The site on this target, a IIA subunit of a PTS sugar transporter from Lactobacillales, poses a problem of mixed chemistry. Nonpolar side chains on its helices and loops lie among charged and polar groups, so a binder has to cover the former without leaving the latter short of partners. All structures and outcomes here are computed predictions, and none comes from an experiment.

Target sequence: MDIRDLLLKNVMIMDLKGTTKEAVIDEMVAKYHAEGIVTDADEYRNDILKRESESTTGIGEGIAMPHAKDSAVTRATVLFAKSTKGVDFNALDGQPVHLFFMIAAPEGANNEHLAALAALSSTFDQ

Starting nanobody: QVQLQESGGGLVQAGGSLRLSCAASGNTSYLIMMGWYRQAPGKEREFVAAITRKRYTKYADSVKGRFTISRDNAKNTVYLQMNSLKPEDTAVYYCASTLEAYWGQGTQVTVSS

Backbone model:
């Protein structure tokens, strides 16, 4: 799957206001909800936080990829968000995260979810 | 498009060591981050260790100082050196690629007292 198929031009946050992990996740989920990608913001937020609690999605060098499959997701989408100050995401390299790619997929969309993760990973593997 | 194959599991006495391997094949561009997870019967899967292509590492608190993750980028292989093994380390160990995009089938590690 081409990453361009997953990135919607209107699903971007260029200046995250939150200063904590939970606050920036809330902002990103709220954007997904406002754009109609996520129909139940509280349910999706909880799934994202549950996945994040298993292990950080802060993969290093300022990047995190919060993700969850959820029946409230209407289509596979990647949301891009930027934090100028950075947020402590307990990232693998111990650095704050500035660039977020929240990957949303419907509950039964294994192929799309995997393709999104693979495409993003390829992009950031310098 | 990526396949992961674990090996190196087995039966070992408490205090012993094992080295797990995870060989990856296919499109290696998906292998920015590799990790190990484990699942004991009747318990939820838990994170064990992760390593990035640039060799940043993270460990679960329960294994710090005993387990070491490493990788050979030329062979597309990730290793988990498990020392000072305890009965509570008994589980099926799974290799996973970048953020669980791909999983291996698992290898059993059994630590007897």
């Amino acid at each position: 799957m081409d990453i361009r198929d997953l990135l919607l031009k209107n699903v971007m946050i260029m200046d995250l206001k939150g200063t904590t992990k939970e606050a920036v996740i809330d902002e990103m989920v709220a954007k997904y909800h406002a754009e109609g990608i996520v129909t139940d913001a509280d349910e999706y937020r909880n799934d994202i936080l549950k996945r994040e609690s298993e292990s950080t999605t802060g993969i290093g060098e300022g990047i995190a990829m919060p993700h969850a499959k959820d029946s409230a997701v209407t289509r596979a989408t990647v949301l891009f968000a930027k934090s100028t100050k950075g947020v402590d995401f307990n990232a693998l390299d111990g650095q704050p995260v500035h660039l977020f790619f929240m990957i949303a997929a419907p509950e039964g969309a294994n192929n799309e979810h995997l393709a999104a993760l693979a495409a993003l990973s390829s992009t950031f593997d310098q | 498009q990526v396949q992961l194959q674990e090996s190196g599991g087995g039966l070992v006495q408490a205090g012993g060591s094992l080295r797990l391997s995870c060989a990856a094949s296919g499109n290696t561009s998906y292998l920015i981050m590799m990790g190990w997870y484990r699942q004991a019967p009747g318990k939820e899967r838990e994170f064990v260790a992760a390593i990035t292509r640039k060799r940043y590492t993270k460990y679960a608190d329960s294994v710090k100082g005993r387990f070491t993750i490493s990788r050979d980028n030329a062979k597309n292989t990730v290793y988990l050196q498990m020392n000072s093994l305890k009965p509570e380390d008994t589980a099926v160990y799974y290799c996973a690629s970048t953020l669980e995009a791909y999983w291996g089938q698992g290898t059993q590690v059994t630590v007897s007292s």

Numbering runs sequentially along each chain, with no antibody scheme. At the start, the binder's Met33 lies against the target's Ile59 and Leu92, and its Leu99 against His67. Binder residues Lys54 and Glu100 form salt bridges with the target's Glu61 and Arg51, respectively. Each design mutates the reference, meaning the best nanobody so far, and is compared with it.

## Design 1: E100I

E100I, in CDR3, leaves predicted affinity about where it was. The glutamate's salt bridge to the target's Arg51 and hydrogen bond to His67 give way to isoleucine packing against Leu114. Neighbouring binder backbone picks up hydrogen bonds to Arg51 and His67, which may offset the loss. The starting nanobody remains the reference.

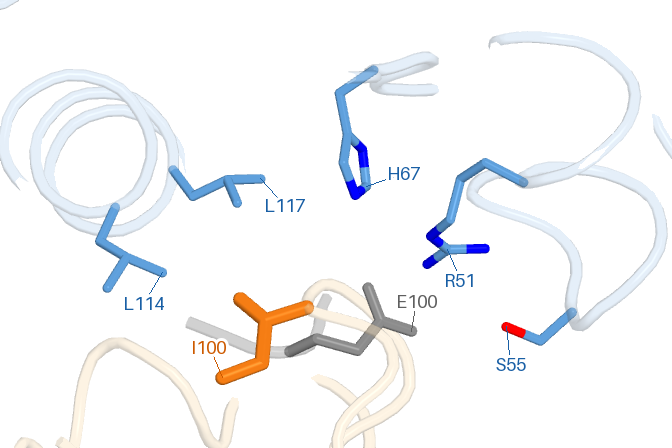
E100I near the target's Arg51, His67 and Leu114, with the old side chain gray, the new one orange and target residues blue. Each close-up shows one of several predicted models, with close polar atoms joined by dashes; only those that persist from model to model count as bonds in the text.

## Design 2: A101F

With A101F, also in CDR3, predicted affinity increases. Alanine only grazes the target's Leu114, whereas phenylalanine lies against His67, Asn111, Leu114 and Ala115, and its backbone hydrogen-bonds to Asn111. The ring probably covers surface that a methyl group cannot reach. This becomes the reference.

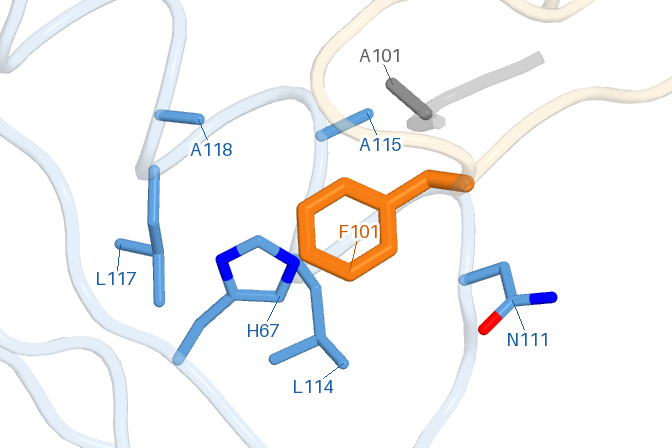
A101F beside the target's His67, Asn111, Leu114 and Ala115.

## Design 3: F101M

F101M is expected to reduce affinity. Methionine keeps the target's Leu114 and reaches Leu117, but gives up His67, Asn111 and Ala115, while the binder's Ile32 loses Met65 and Ser122. A flexible hydrophobic chain seems a poor substitute for a flat ring, and Phe101 stays.

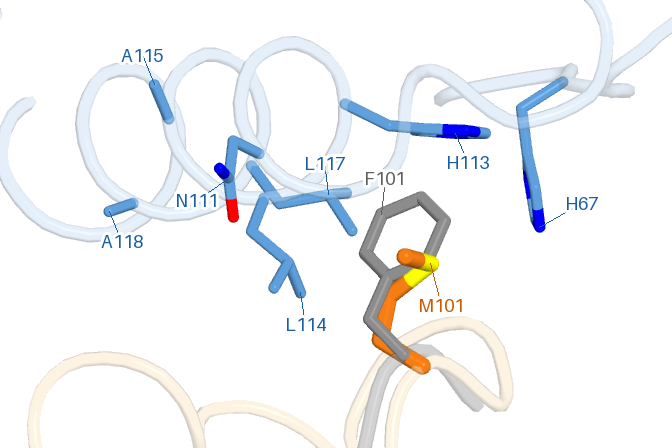
F101M with the target's His67, Asn111, Leu114 and Leu117.

## Design 4: T98I

Computed binding goes down sharply with T98I in CDR3, and the mutation is dropped. Threonine rests against the target's Ala115, but the variant cannot be placed on the target with confidence. Extra bulk or the missing hydroxyl could be responsible, though there are no reliable contacts to judge by.

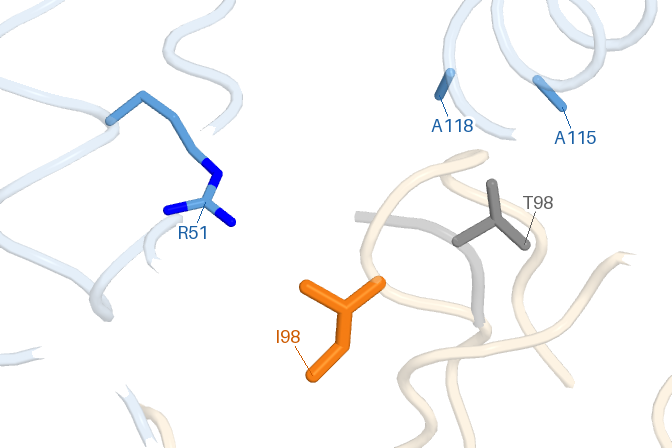
T98I laid onto the earlier design's pose, near the target's Arg51, Ala115 and Ala118.

## Design 5: T52D

T52D, in CDR2, ranks about level with the reference and is not kept. Aspartate leans on the target's Leu92 as threonine does, and its charge finds no partner. Elsewhere, the binder's Tyr30 gains the target's Ala119 while Ile32 loses Met65, perhaps an even exchange.

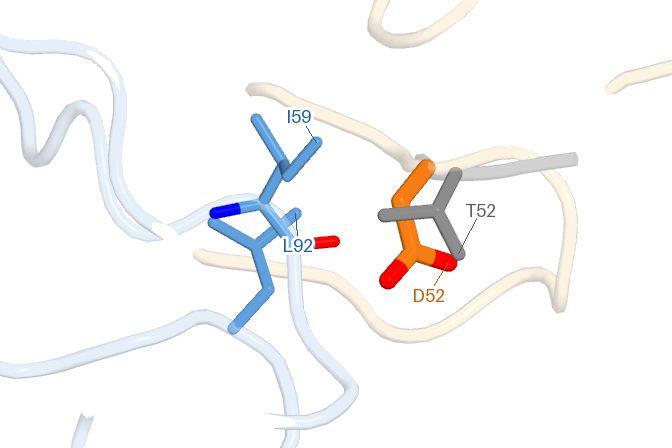
T52D next to the target's Ile59 and Leu92.

## Design 6: Y30W

Predicted affinity decreases with Y30W in CDR1. Tyrosine lies along the target's helix at Glu112, Ala115 and Ala116, whereas tryptophan settles on Ala119 instead. The binder's Ile32 also loses Met65 and Ser122, suggesting that the larger ring disturbs how the loop sits. Tyr30 is retained.

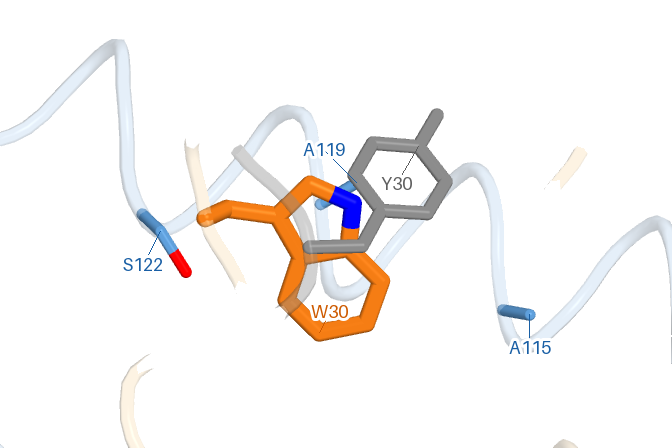
Y30W with the old binder laid onto the new pose, beside the target's Ala115, Ala119 and Ser122.

## Design 7: T52S

T52S is expected to enhance affinity greatly, and it becomes the new reference. Threonine packs against the target's Leu92, while serine only brushes Ile59 and Leu92, so the contacts do not explain the gain. Possibly removing the methyl group relieves crowding or lets CDR2 sit more comfortably.

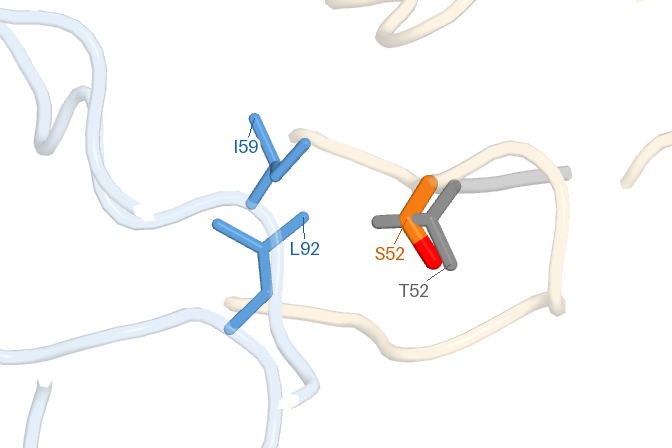
T52S facing the target's Ile59 and Leu92.

## Design 8: I32F/E100D

Computed binding goes up with I32F/E100D, and both mutations are carried forward. In CDR1, phenylalanine keeps isoleucine's contacts with the target's Met65, Ala118, Ala119 and Ser122 and extends to Ile59, bridging a largely nonpolar patch between loop and helix.

In CDR3, the shorter aspartate preserves the salt bridge to the target's Arg51, packs against that residue and hydrogen-bonds to His67, although it sits near the like charge of Glu54. Either mutation could account for the gain, since neither is made alone.

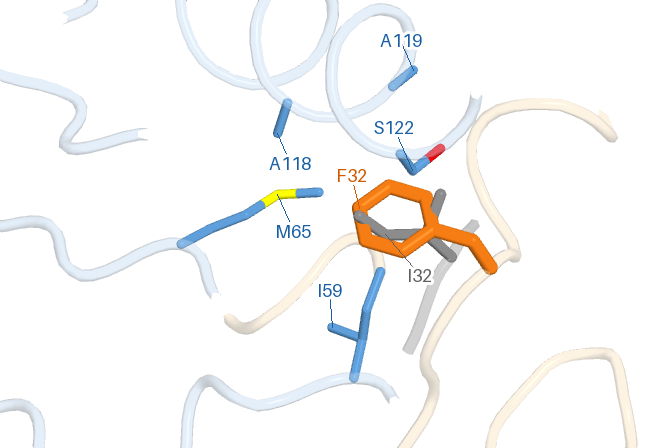
I32F among the target's Ile59, Met65, Ala118, Ala119 and Ser122.

## Design 9: F32Y/S52E

F32Y/S52E ranks far worse, so the reference stands. Tyrosine holds the target's Ile59 and Ser122 but loses Met65, Ala118 and Ala119, and glutamate presses against Leu92 without forming a salt bridge. Both add polar bulk in nonpolar surroundings, a plausible cost that cannot be apportioned between them.

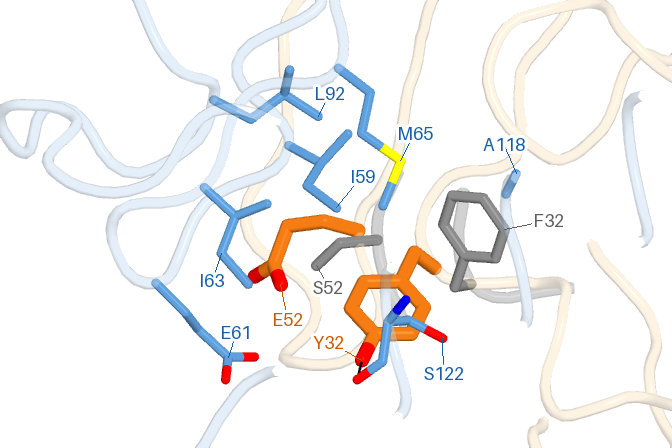
F32Y/S52E with the target's Ile59, Met65, Leu92, Ala118 and Ser122.

## Design 10: R53S

R53S, in CDR2, makes no appreciable difference to predicted affinity. Neither arginine nor serine stays in contact with the target, which probably explains why so large a change in size and charge matters so little. The reference keeps Arg53.

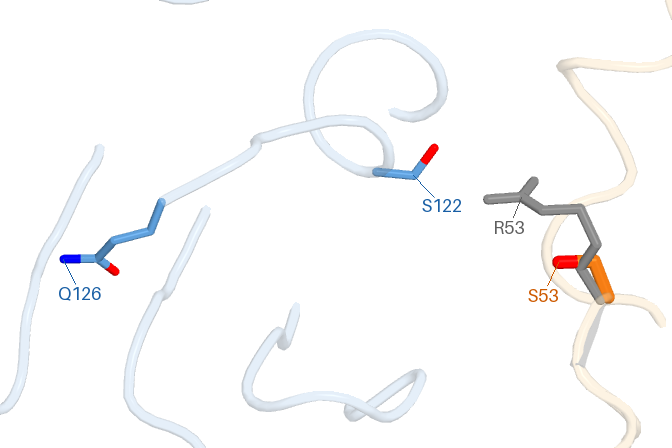
R53S with the target's Ser122 and Gln126.

## Design 11: F32T

Predicted affinity decreases steeply with F32T, which is discarded. Threonine touches only the target's Ser122, abandoning Ile59, Met65, Ala118 and Ala119. A small polar side chain apparently leaves uncovered the patch that isoleucine or phenylalanine can fill.

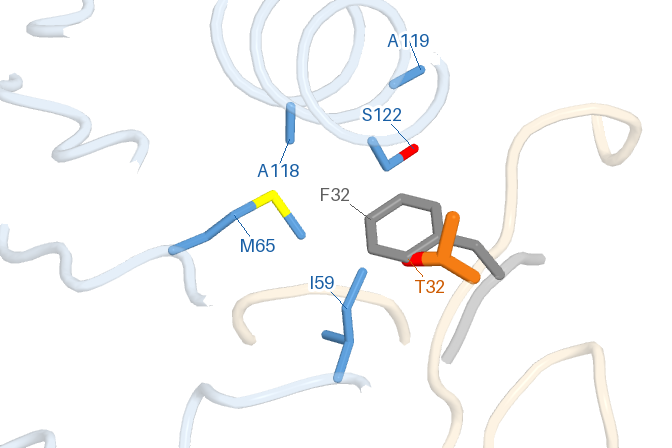
F32T opposite the target's Ile59, Met65, Ala118, Ala119 and Ser122.

## Design 12: D100G

Computed binding goes down with D100G, so Asp100 stays. Glycine loses the salt bridge to the target's Arg51 and the hydrogen bond to His67, although the backbone of the binder's Leu99 now bonds to both. Isoleucine earlier replaced an acid here without penalty, but it offered packing in return. Glycine offers none and may also loosen the loop.

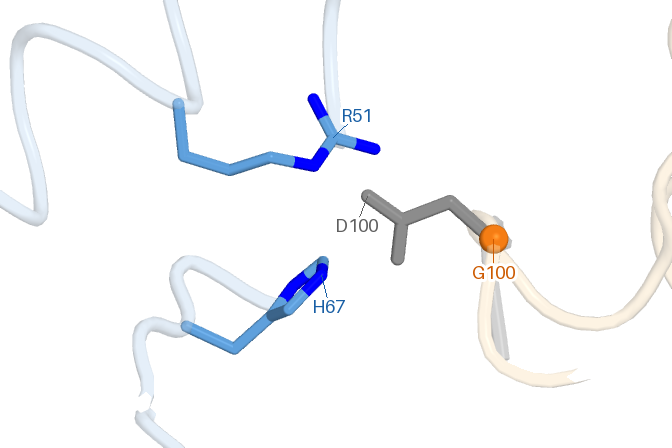
D100G beside the target's Arg51 and His67.

## Design 13: K54N/F101L

K54N/F101L is expected to reduce affinity, and neither mutation is kept. In CDR2, asparagine replaces lysine's salt bridge to the target's Glu61 with a hydrogen bond. In CDR3, leucine retains the target's Asn111, Leu114 and Ala115 but misses His67 and Ala118. That echoes methionine at this position, though the lost charge pair could matter as much.

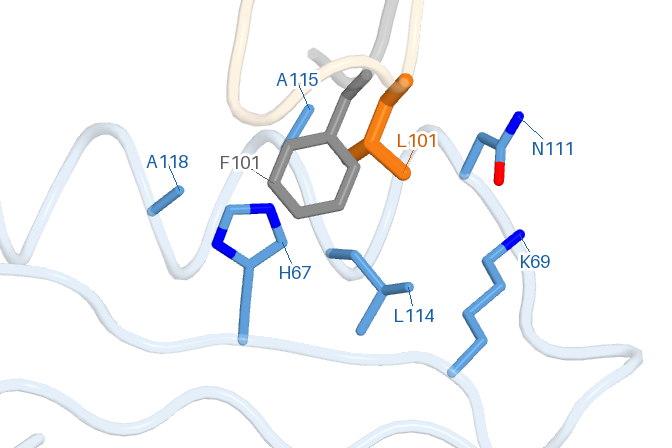
F101L near the target's His67, Asn111, Leu114, Ala115 and Ala118.

## Design 14: F101P

With F101P, the design ranks much worse and is set aside. Proline loses all of phenylalanine's contacts and merely skims the target's Lys69. The binder shifts, its Tyr30 moving from Ala115 and Ala116 to Leu114. Proline removes the aromatic ring, constrains the backbone and lacks an amide hydrogen, any of which could unseat CDR3.

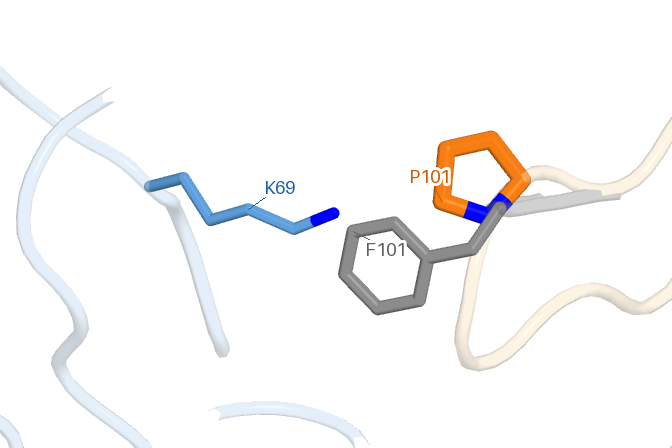
F101P with the old binder laid onto the new pose, near the target's Lys69.

## Design 15: L99D/D100G

L99D/D100G brings a large decrease in predicted affinity, leaving the reference unchanged. Leu99 normally lies against the target's Met65 and His67, with Asp100 paired to Arg51, but the variant has no dependable binding pose. Since D100G alone costs less, putting a charge in place of leucine's nonpolar packing probably adds to the damage.

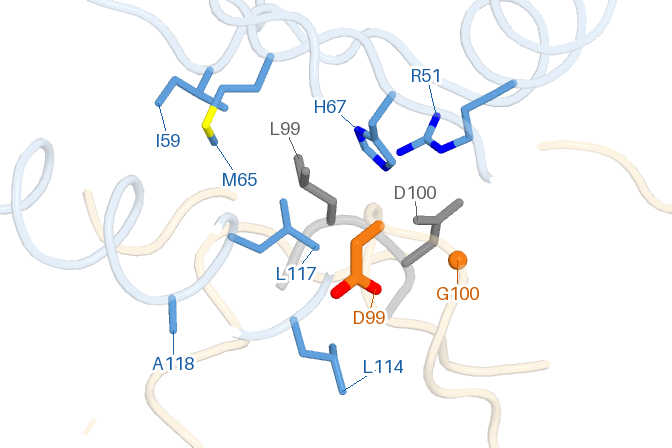
L99D/D100G with the target's Arg51, Met65 and His67.

## Design 16: S52L

Computed binding goes down markedly with S52L, and serine is retained. Leucine packs against the target's Ile59, which serine hardly reaches, so added hydrophobic contact is no guarantee of improvement. With threonine and aspartate also trailing serine, the likeliest reading is that this position has little room.

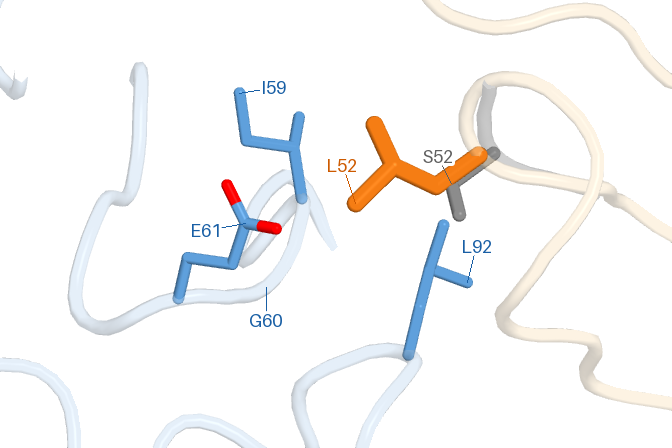
S52L beside the target's Ile59, Glu61 and Leu92.

## Design 17: Y102I

Y102I, at the end of CDR3, is expected to reduce affinity substantially and is not adopted. Tyrosine rests on the target's Ala115, while isoleucine makes no lasting contact. The binder moves, and its Tyr30 trades Ala115 and Ala116 for Leu114 and Ala118. Tyr102 may therefore help hold the loops in register along the helix.

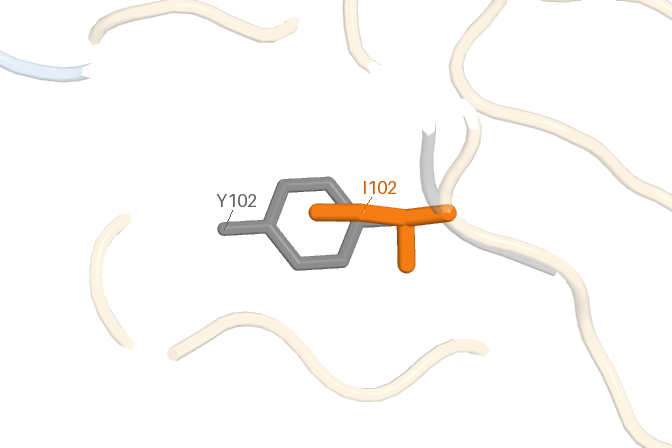
Y102I with the old binder laid onto the new pose, with no target residue near enough to be drawn.

## What the target wants

The best nanobody is design 8, carrying I32F/T52S/E100D/A101F. It ranks far better than the start, and its interface is predicted with confidence.

Final sequence: QVQLQESGGGLVQAGGSLRLSCAASGNTSYLFMMGWYRQAPGKEREFVAAISRKRYTKYADSVKGRFTISRDNAKNTVYLQMNSLKPEDTAVYYCASTLDFYWGQGTQVTVSS

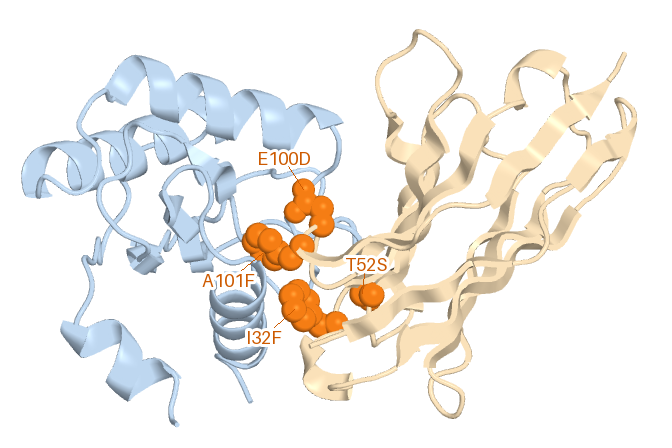
The final complex, with the target pale blue, the binder pale orange and side chains that differ from the start as orange spheres.

The predictions favor broad, well-fitted nonpolar coverage. Binder position 101 does best with phenylalanine, spanning the target's His67 and the helix from Asn111 to Ala118. Position 32 wants a sizeable hydrophobic side chain over Met65, Ala118 and Ala119, with phenylalanine also reaching Ile59. The binder's Tyr30, Thr98 and Tyr102 are worth keeping around the target's Ala115, as is Leu99 against Met65 and His67. Position 52, facing Ile59 and Leu92, is best kept as small as serine.

Among the polar contacts, an acid at binder position 100 suits the target's Arg51 and His67, although isoleucine does as well in the starting design. Lys54 pairs with the target's Glu61, but its value is never isolated. The binder's Met33, Tyr37, Arg45, Phe47, Tyr56 and Lys58 also meet the target and are never varied, while position 53 appears tolerant.

The predictions argue against extra bulk at binder positions 30, 52 and 98, a small polar residue at 32, glycine at 100, and giving up the aromatic rings at 101 and 102. A charge at 99 is probably best avoided too.